An arginine, long enough to offer a binder both an aliphatic stem and a positive charge, stands on one strand of a cell surface protein from Listeria grayi. That protein was the target for the nanobody (VHH) designs described here, and residues are numbered sequentially along each chain rather than by an antibody scheme. All structures and effects on binding were computed, not measured.

Target sequence: MDSNSSLDNILGITYISNFHFGTQKITASDKIYNAALDQLKDSSGKVIETPGFLQIVDKRENQNGWKLQAMQVSPFTNSGHKLEGTEISLENPVFNTSGTGKRPSTIEKITLTPGITSEIAVAKSGEGKGIWSLRFGNTLTQAKESISLQIPGTSPKEPGTYNTQIQWSLVDAP

Starting nanobody: QVQLVESGGGLVQVGGSLRLSCVVSGSIFDLSTVGWYRQAPGKRREMVADIDFLGEPTYAGSVKGRFTISRDNAKKTSYLQMNNVKPEDTGVYYCRLFFIFDYWGQGTQVTVSS

Predicted starting complex, target first:
């Protein structure tokens, strides 16, 4: 792999947290479940808890901006059984950067439902250059409730493990 | 819980060299950008250099060609090599870790004397 020019003129997502809503008992009530904090290992193997987050890199020579989009690909599924009517919410977005670029804009609360693309953040022309983290939750305390899953009580439920996928897209242009 | 400890500051003569170190504990170093900032008495804290997680450095114009920033991920350490120092390089030098949150060290004094 040639790393000399791999980040010259690059726009990309270099990290995305997975969201884990934990083990829950089956209930007839509408419920909201918070995602656990993300867990990362440093170079020495020590585990560090963080908010759910993404890292975006824009090292292009232009400053044309970008859009960050997300789509829940399918319903949560357990061996063919679908968890109907769910909503994933992403709240309290906060950007951090080491660079001199201007801050992109975000939407305070975004709700994902299967098959619908949502705009998460927009860097207009002149914004979003450099390395940016987008975290959900300004503090670790807030982060514990900033990514949530709402499940209707009326959804048919089977015991087992339910999974879905979120497709994240970084689009070159506001 | 997250600690950044700067060291290597001190008295240095004009035209001399000094190497600063910043050791990071309690945070993810591998995905972070490390920055060095300085503050002279009566002035605002200003960026000197940073180095991203892929090892690409950026320098303030006032230090380009004289200072070199580097990182050693195995030791969770960033270095700032200061060469050909000038009186205007006098100040407290702070290490900053850019990741999800911002973290700052407590600083190390550099004094350039003739």
């Amino acid at each position: 792999m040639d790393s000399n020019s791999s980040l010259d003129n690059i726009l990309g997502i270099t990290y995305i947290s997975n969201f884990h809503f934990g083990t829950q008992k089956i209930t007839a009530s509408d419920k909201i479940y918070n995602a656990a904090l993300d867990q990362l290992k440093d170079s020495s193997g020590k585990v560090i808890e963080t908010p759910g987050f993404l890292q975006i890199v824009d090292k292009r020579e232009n400053q044309n901006g970008w859009k960050l989009q997300a789509m829940q690909v399918s319903p949560f599924t357990n061996s063919g059984h679908k968890l109907e009517g769910t909503e994933i919410s992403l709240e309290n977005p906060v950007f951090n950067t080491s660079g001199t670029g201007k801050r992109p804009s975000t939407i305070e609360k975004i709700t994902l439902t299967p098959g619908i693309t949502s705009e998460i953040a927009v860097a207009k022309s002149g914004e979003g250059k450099g390395i940016w983290s987008l975290r959900f939750g300004n503090t670790l305390t807030q982060a514990k409730e900033s990514i949530s899953l709402q499940i209707p009580g009326t959804s048919p439920k089977e015991p087992g493990t339910y999974n879905t996928q979120i497709q994240w897209s970084l689009v070159d242009a506001p | 819980q997250v600690q950044l400890v700067e060291s290597g500051g001190g008295l240095v003569q004009v035209g001399g060299s000094l190497r600063l170190s910043c050791v990071v504990s309690g945070s993810i170093f591998d995905l972070s950008t490390v920055g060095w900032y300085r503050q002279a008495p009566g002035k605002r804290r200003e960026m000197v250099a940073d180095i991203d997680f892929l090892g690409e450095p950026t320098y303030a114009g006032s230090v380009k060609g004289r200072f070199t920033i580097s990182r050693d991920n195995a030791k969770k350490t960033s270095y700032l090599q200061m060469n050909n120092v000038k009186p205007e390089d006098t100040g407290v030098y702070y290490c900053r870790l850019f990741f999800i949150f911002d973290y700052w060290g407590q600083g190390t004094q550099v004094t350039v004397s003739s």

In the starting model, the binder's CDR3 lay across that arginine, Arg135, and the neighbouring target residues Pro51 and Phe53. CDR2 reached the target's Lys59 and Ile131, while CDR1 touched its Ser98. Each trial mutated the best design so far and was compared with it.

For T33L, in CDR1, the model expected binding to hold. Leucine rested on the target's Ser98 just as threonine had, so the larger, hydrophobic side chain fitted but found no new partner. The starting design was retained.

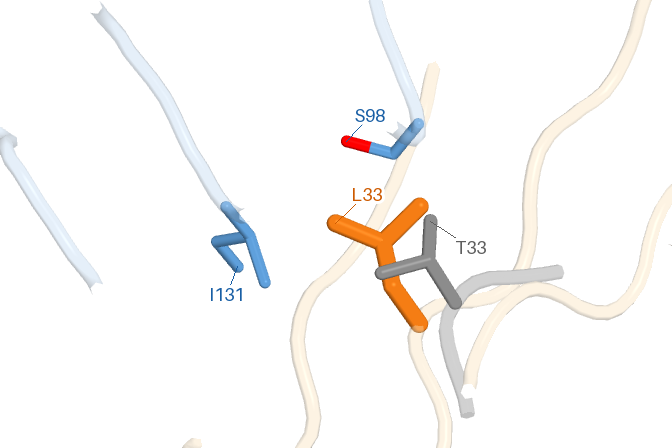
T33L beside target Ser98 and Ile131, with the old side chain in gray, the new one in orange and target residues in blue. The close-ups each come from a single predicted structure, whose polar contacts are dashed; the text counts only contacts that most of the models share.

F101L, when placed in CDR3, shifted predicted binding unfavorably. Phe101 had lain against the target's Pro51 and Arg135, and the leucine variant could not be docked with confidence. Proline rings and arginine side chains both pair well with a flat aromatic face, which leucine lacks.

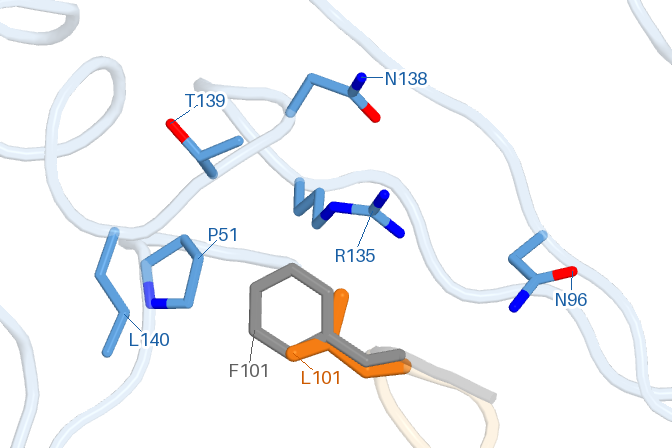
F101L with target Pro51, Arg135, Thr139 and Leu140.

With T33I/I100E, computed affinity worsened sharply. The binder's Thr33 had touched Ser98, while Ile100 in CDR3 had covered the target's Thr50, Pro51, Phe53 and Arg135. Placing a carboxylate on that largely nonpolar patch may have been costly, but no reliable pose emerged and the two mutations could not be separated.

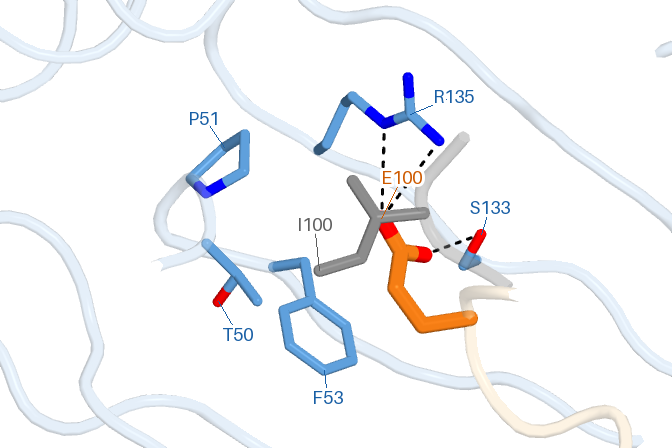
I100E among target Thr50, Pro51, Phe53 and Arg135.

The F101N variant was predicted to bind far less tightly than the starting design. Its placement was also uncertain. Small, polar asparagine gives up both the ring and the hydrophobic bulk that had met the target's Pro51 and Arg135, which may explain why it fared worse than leucine.

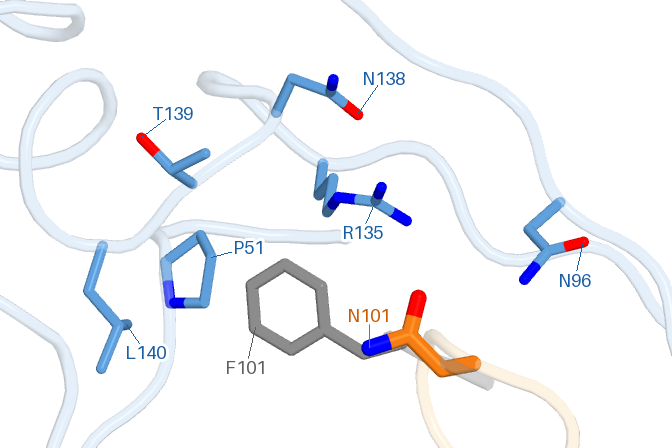
F101N near target Pro51, Arg135 and Leu140.

Introduced into CDR1, G26H produced a gain in modelled binding. Glycine had only grazed the target's Lys46 and Ile48. Histidine lay against both, reached Leu40 and Asp42, and hydrogen-bonded to the backbone of Leu40 and Lys46; the binder's framework Val2 also met Ile48. A ring able to pack and hydrogen-bond at once apparently suited this mixed surface, and the variant became the best design so far.

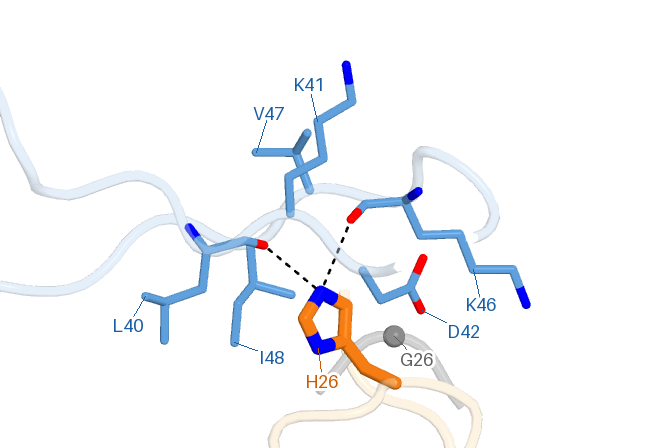
G26H with target Leu40, Asp42, Lys46 and Ile48, the old binder overlaid on the new pose.

For S27Y/D52Y, the model expected binding to fall steeply. Ser27 in CDR1 had scarcely reached the target's Asp42, whereas Asp52 in CDR2 had formed a salt bridge with Lys59 and leaned on Ile131. Tyrosine cannot replace that charge, although without a dependable pose, crowding at either position was also possible.

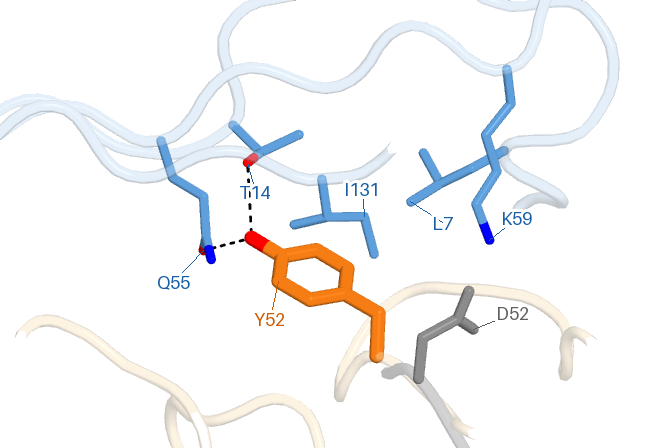
D52Y beside target Lys59 and Ile131.

F98Y/I100E, placed together in CDR3, moved predicted binding downward. Tyr98 kept phenylalanine's contacts with the target's Thr97 and Ser98 but not with Asn96. Glu100 gained a salt bridge to Arg135 and a hydrogen bond to Ser133, yet gave up isoleucine's packing on Thr50, Pro51 and Phe53 and its backbone hydrogen bonds. The binder's Phe101 also left Arg135, and Thr33 left Ser98. The new ion pair evidently did not offset these losses.

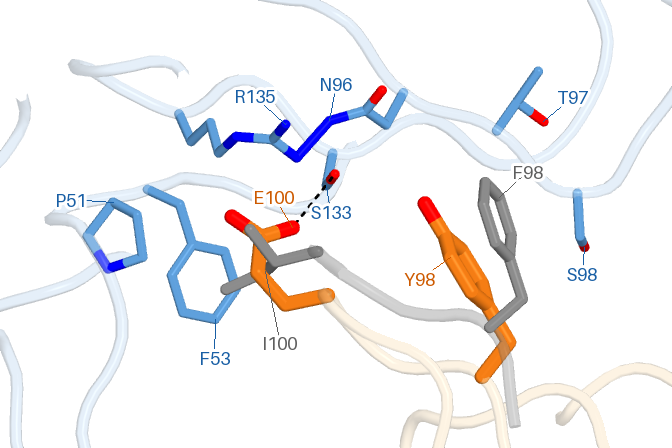
I100E and F98Y with target Asn96, Thr97, Ser98, Ser133 and Arg135.

With I100Y, computed affinity dropped greatly. Isoleucine had fitted against the target's Pro51 and Phe53 while its backbone bonded to Asn96 and Arg135. Tyrosine yielded no trustworthy complex, perhaps because its long, rigid side chain kept that backbone from approaching the target.

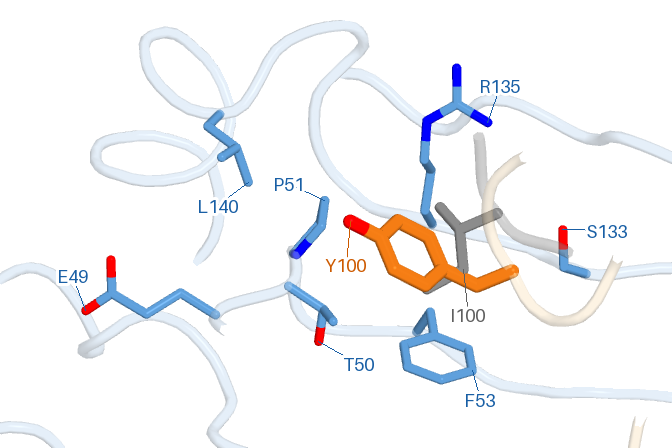
I100Y among target Thr50, Pro51, Phe53 and Arg135.

The T33Y/D52Q variant was predicted to bind much less tightly than the best design so far. It put a bulky ring where threonine had touched the target's Ser98, and a neutral amide where aspartate had paired with Lys59. Either could have been responsible, and the pose was too uncertain to tell.

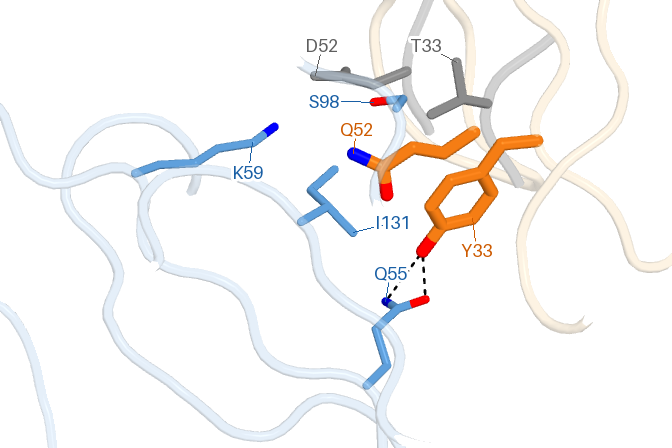
T33Y and D52Q near target Lys59, Ser98 and Ile131.

Introduced into CDR2, D52E/L54W produced a large loss in modelled binding. Glu52 still touched the target's Ile131 but, despite keeping the negative charge, lost the salt bridge to Lys59. Trp54 lay on Ile131, where leucine had lain on Lys59. In CDR1, His26 lost its hold on the target's Asp42 and Lys46, suggesting that the larger pair had displaced the binder.

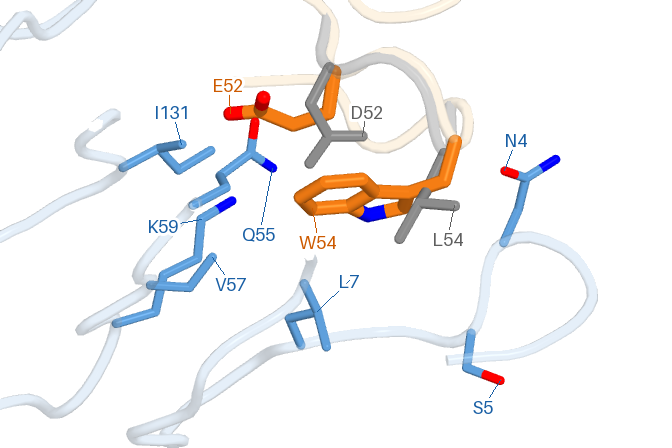
L54W and D52E with target Leu7, Lys59 and Ile131, the old binder overlaid on the new pose.

For T58K/I100G, the model expected binding to rise. Thr58 in CDR2 had made no lasting contact, and lysine only brushed the target's Gly99. Gly100 surrendered isoleucine's packing, but its backbone now bonded to Ser133 and Arg135, in place of Asn96 and Arg135. Beside it, the binder's Phe98 reached Ser133, and Phe99 reached Tyr15 and Gln55. Removing the side chain plausibly let CDR3 settle closer, although neither mutation was tested alone. Both were carried forward.

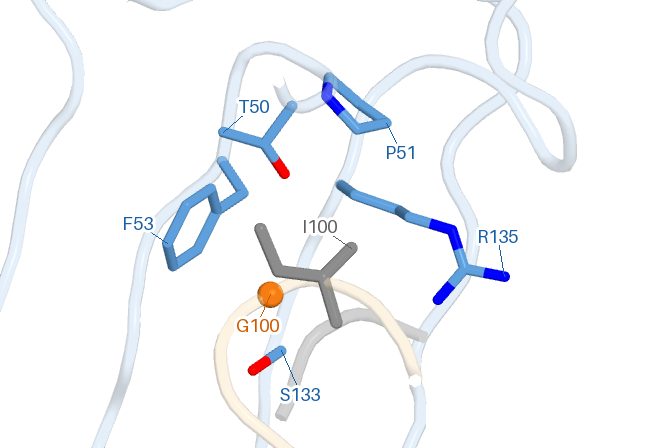
I100G with target Pro51, Phe53, Ser133 and Arg135.

T33L/R96S, when added to that design, shifted predicted binding unfavorably. Leu33 again preserved the contact with the target's Ser98. The binder's Arg96, in CDR3, had lightly touched Thr97 and Ser98, which serine no longer reached. Since T33L alone had been neutral earlier, the loss of arginine was the likelier cause, though so faint a contact hardly explained it.

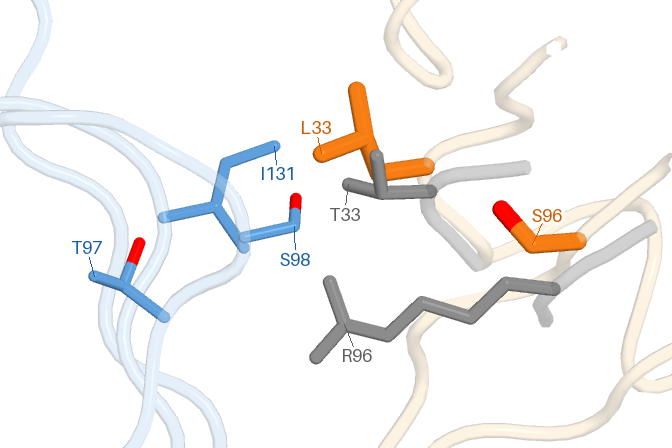
T33L and R96S beside target Thr97 and Ser98.

With T33L/F98L, computed affinity improved. Leu98 kept phenylalanine's contacts with the target's Asn96, Thr97 and Ser133, while Leu33 extended from Ser98 to Thr97. The binder's Asp50 gained packing on Ser98 and a hydrogen bond to the Gly99 backbone, and its Arg96 bonded to the Thr97 backbone. The smaller residue at binder position 98 may have let this target loop nestle in, possibly helped by Leu33. The pair became part of the best design so far.

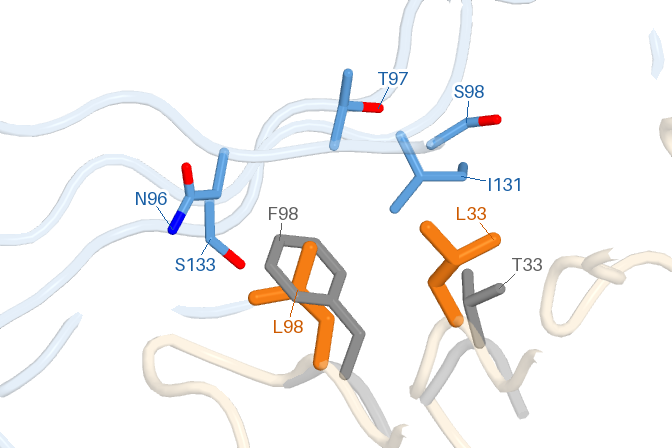
F98L and T33L with target Asn96, Thr97, Ser98 and Ser133.

The L33N/F101V variant was predicted to bind far more weakly than that design. Asn33 left the target's Thr97 and Ser98 for Ile131. Phe101 had by then spanned Pro51, Arg135, Thr139 and Leu140, of which the shorter valine reached only Pro51. Despite some new contacts elsewhere, the binder also lost backbone-directed hydrogen bonds to Lys46 and Gly99. Both mutations may have contributed.

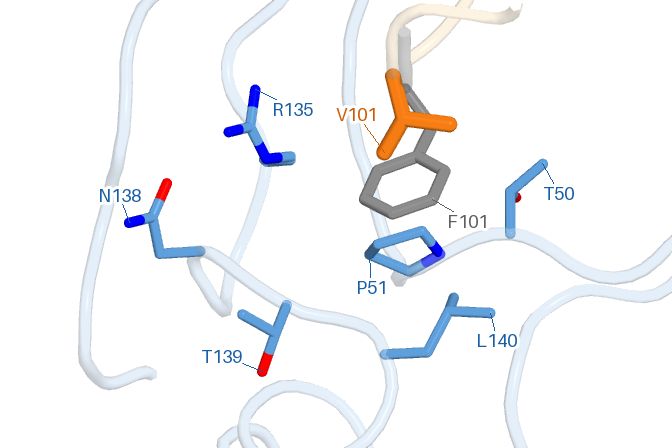
F101V among target Pro51, Arg135, Thr139 and Leu140.

Introduced alone, L33F produced a large loss in modelled binding. The ring kept the target's Ser98 but exchanged Thr97 for Ile131. In CDR3, Leu98 lost contact with Ser133, and both the Gly100 hydrogen bond and the Asp102 salt bridge to Arg135 disappeared. The added bulk seems to have levered CDR3 away from the target.

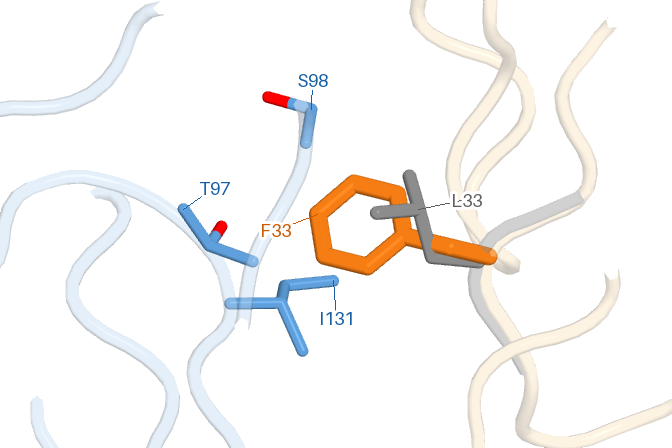
L33F beside target Thr97, Ser98 and Ile131.

For L98Y, the model expected binding to fall. Tyrosine added hydrogen bonds to the target's Asn96 and Ser133, where leucine had only packed, and also reached Ser98 and Ile131. However, the binder's Leu33 moved from Thr97 and Ser98 to Ile131, and Asp50 lost its hydrogen bond to Ser98. The larger residue apparently gained its contacts at its neighbours' expense.

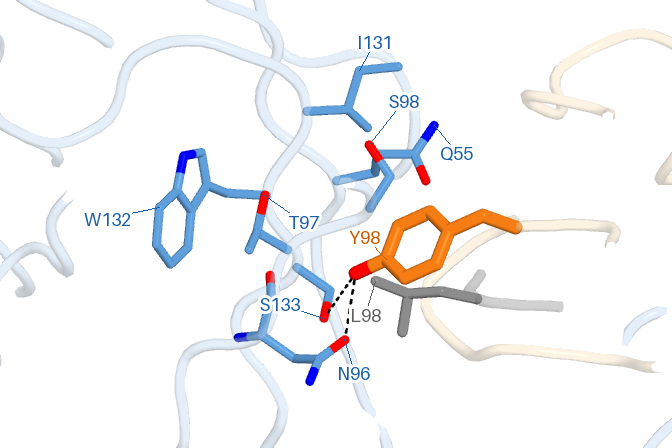
L98Y with target Asn96, Thr97, Ser98, Ile131 and Ser133.

D50A/L54W, placed in CDR2, weakened predicted binding. Asp50 had hydrogen-bonded to the target's Ser98 and the Gly99 backbone, whereas alanine merely skimmed Ser98. Trp54 kept leucine's contact with Lys59 and traded Leu7 for Ile10 and Val57. The lost hydrogen bonds offered the simplest explanation, but tryptophan could not be cleared.

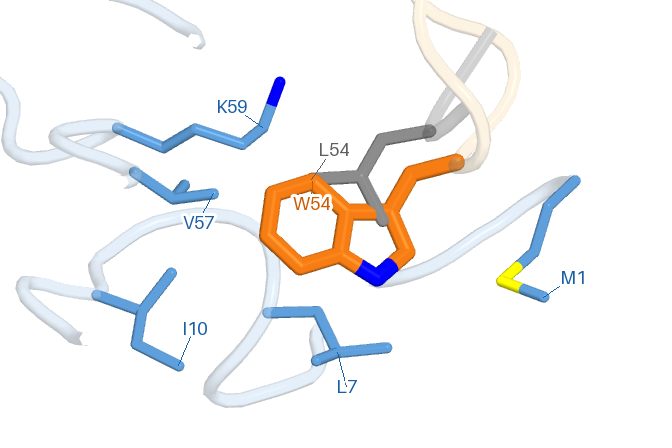
L54W among target Leu7, Ile10, Val57 and Lys59.

With F101H, computed affinity worsened markedly. Histidine touched only the target's Pro51, losing Arg135, Thr139 and Leu140, and the salt bridge from the binder's Asp102 to Arg135 broke. A smaller, more polar ring was not enough, implying that phenylalanine's size and hydrophobicity mattered as well as its flatness.

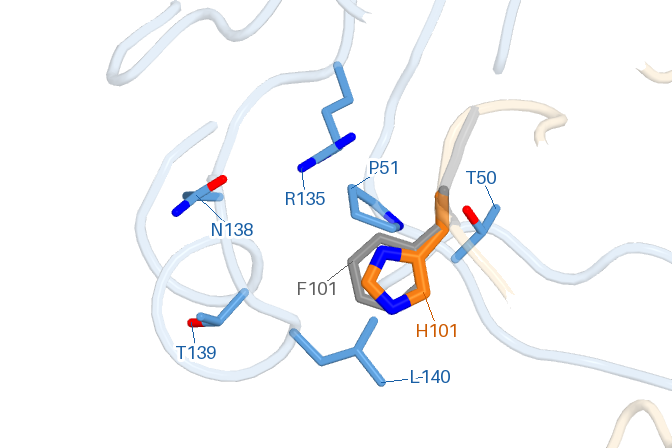
F101H near target Pro51, Arg135, Thr139 and Leu140.

The best design overall carried G26H/T33L/T58K/F98L/I100G. It was predicted to bind far better than the starting nanobody, and its interface was modelled with confidence.

Final nanobody: QVQLVESGGGLVQVGGSLRLSCVVSHSIFDLSLVGWYRQAPGKRREMVADIDFLGEPKYAGSVKGRFTISRDNAKKTSYLQMNNVKPEDTGVYYCRLLFGFDYWGQGTQVTVSS

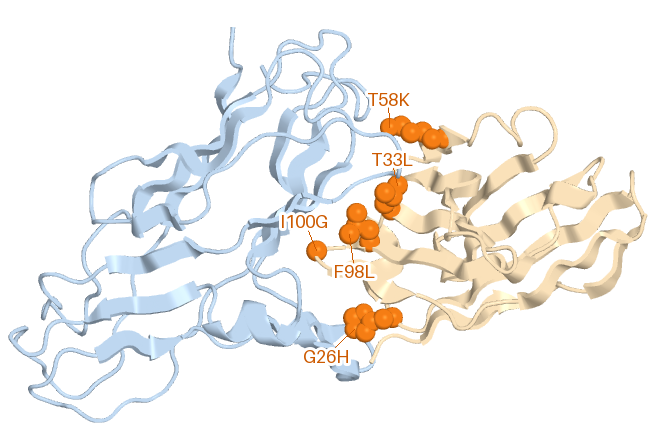
The whole final complex, with the target in pale blue, the binder in pale orange and side chains that differ from the start as orange spheres.

Taken together, the predictions favored a CDR3 held close to the target's Ser133 and Arg135. Binder position 101 called for phenylalanine across Pro51, Arg135 and Leu140, since every smaller or more polar replacement fared worse. Glycine at position 100, bonding through its backbone, was preferred to designs with tyrosine or glutamate there. The flanking Phe99, on the target's Tyr15, Leu40 and Phe53, and Asp102, paired with Arg135, also carried the interface but were never varied.

Around the target's Thr97 and Ser98, the models favored leucines at binder positions 33 and 98, supported by hydrogen bonds from Asp50 and Arg96. Toward the edges, they favored histidine at position 26 against the target's Leu40 and Ile48, and Asp52 with Leu54 at its Lys59, although these two were changed only in double mutations. The substitutions to avoid were aromatic residues at positions 33, 98 and 100, and probably at 52 and 54, along with new polar contacts won at the cost of close packing nearby.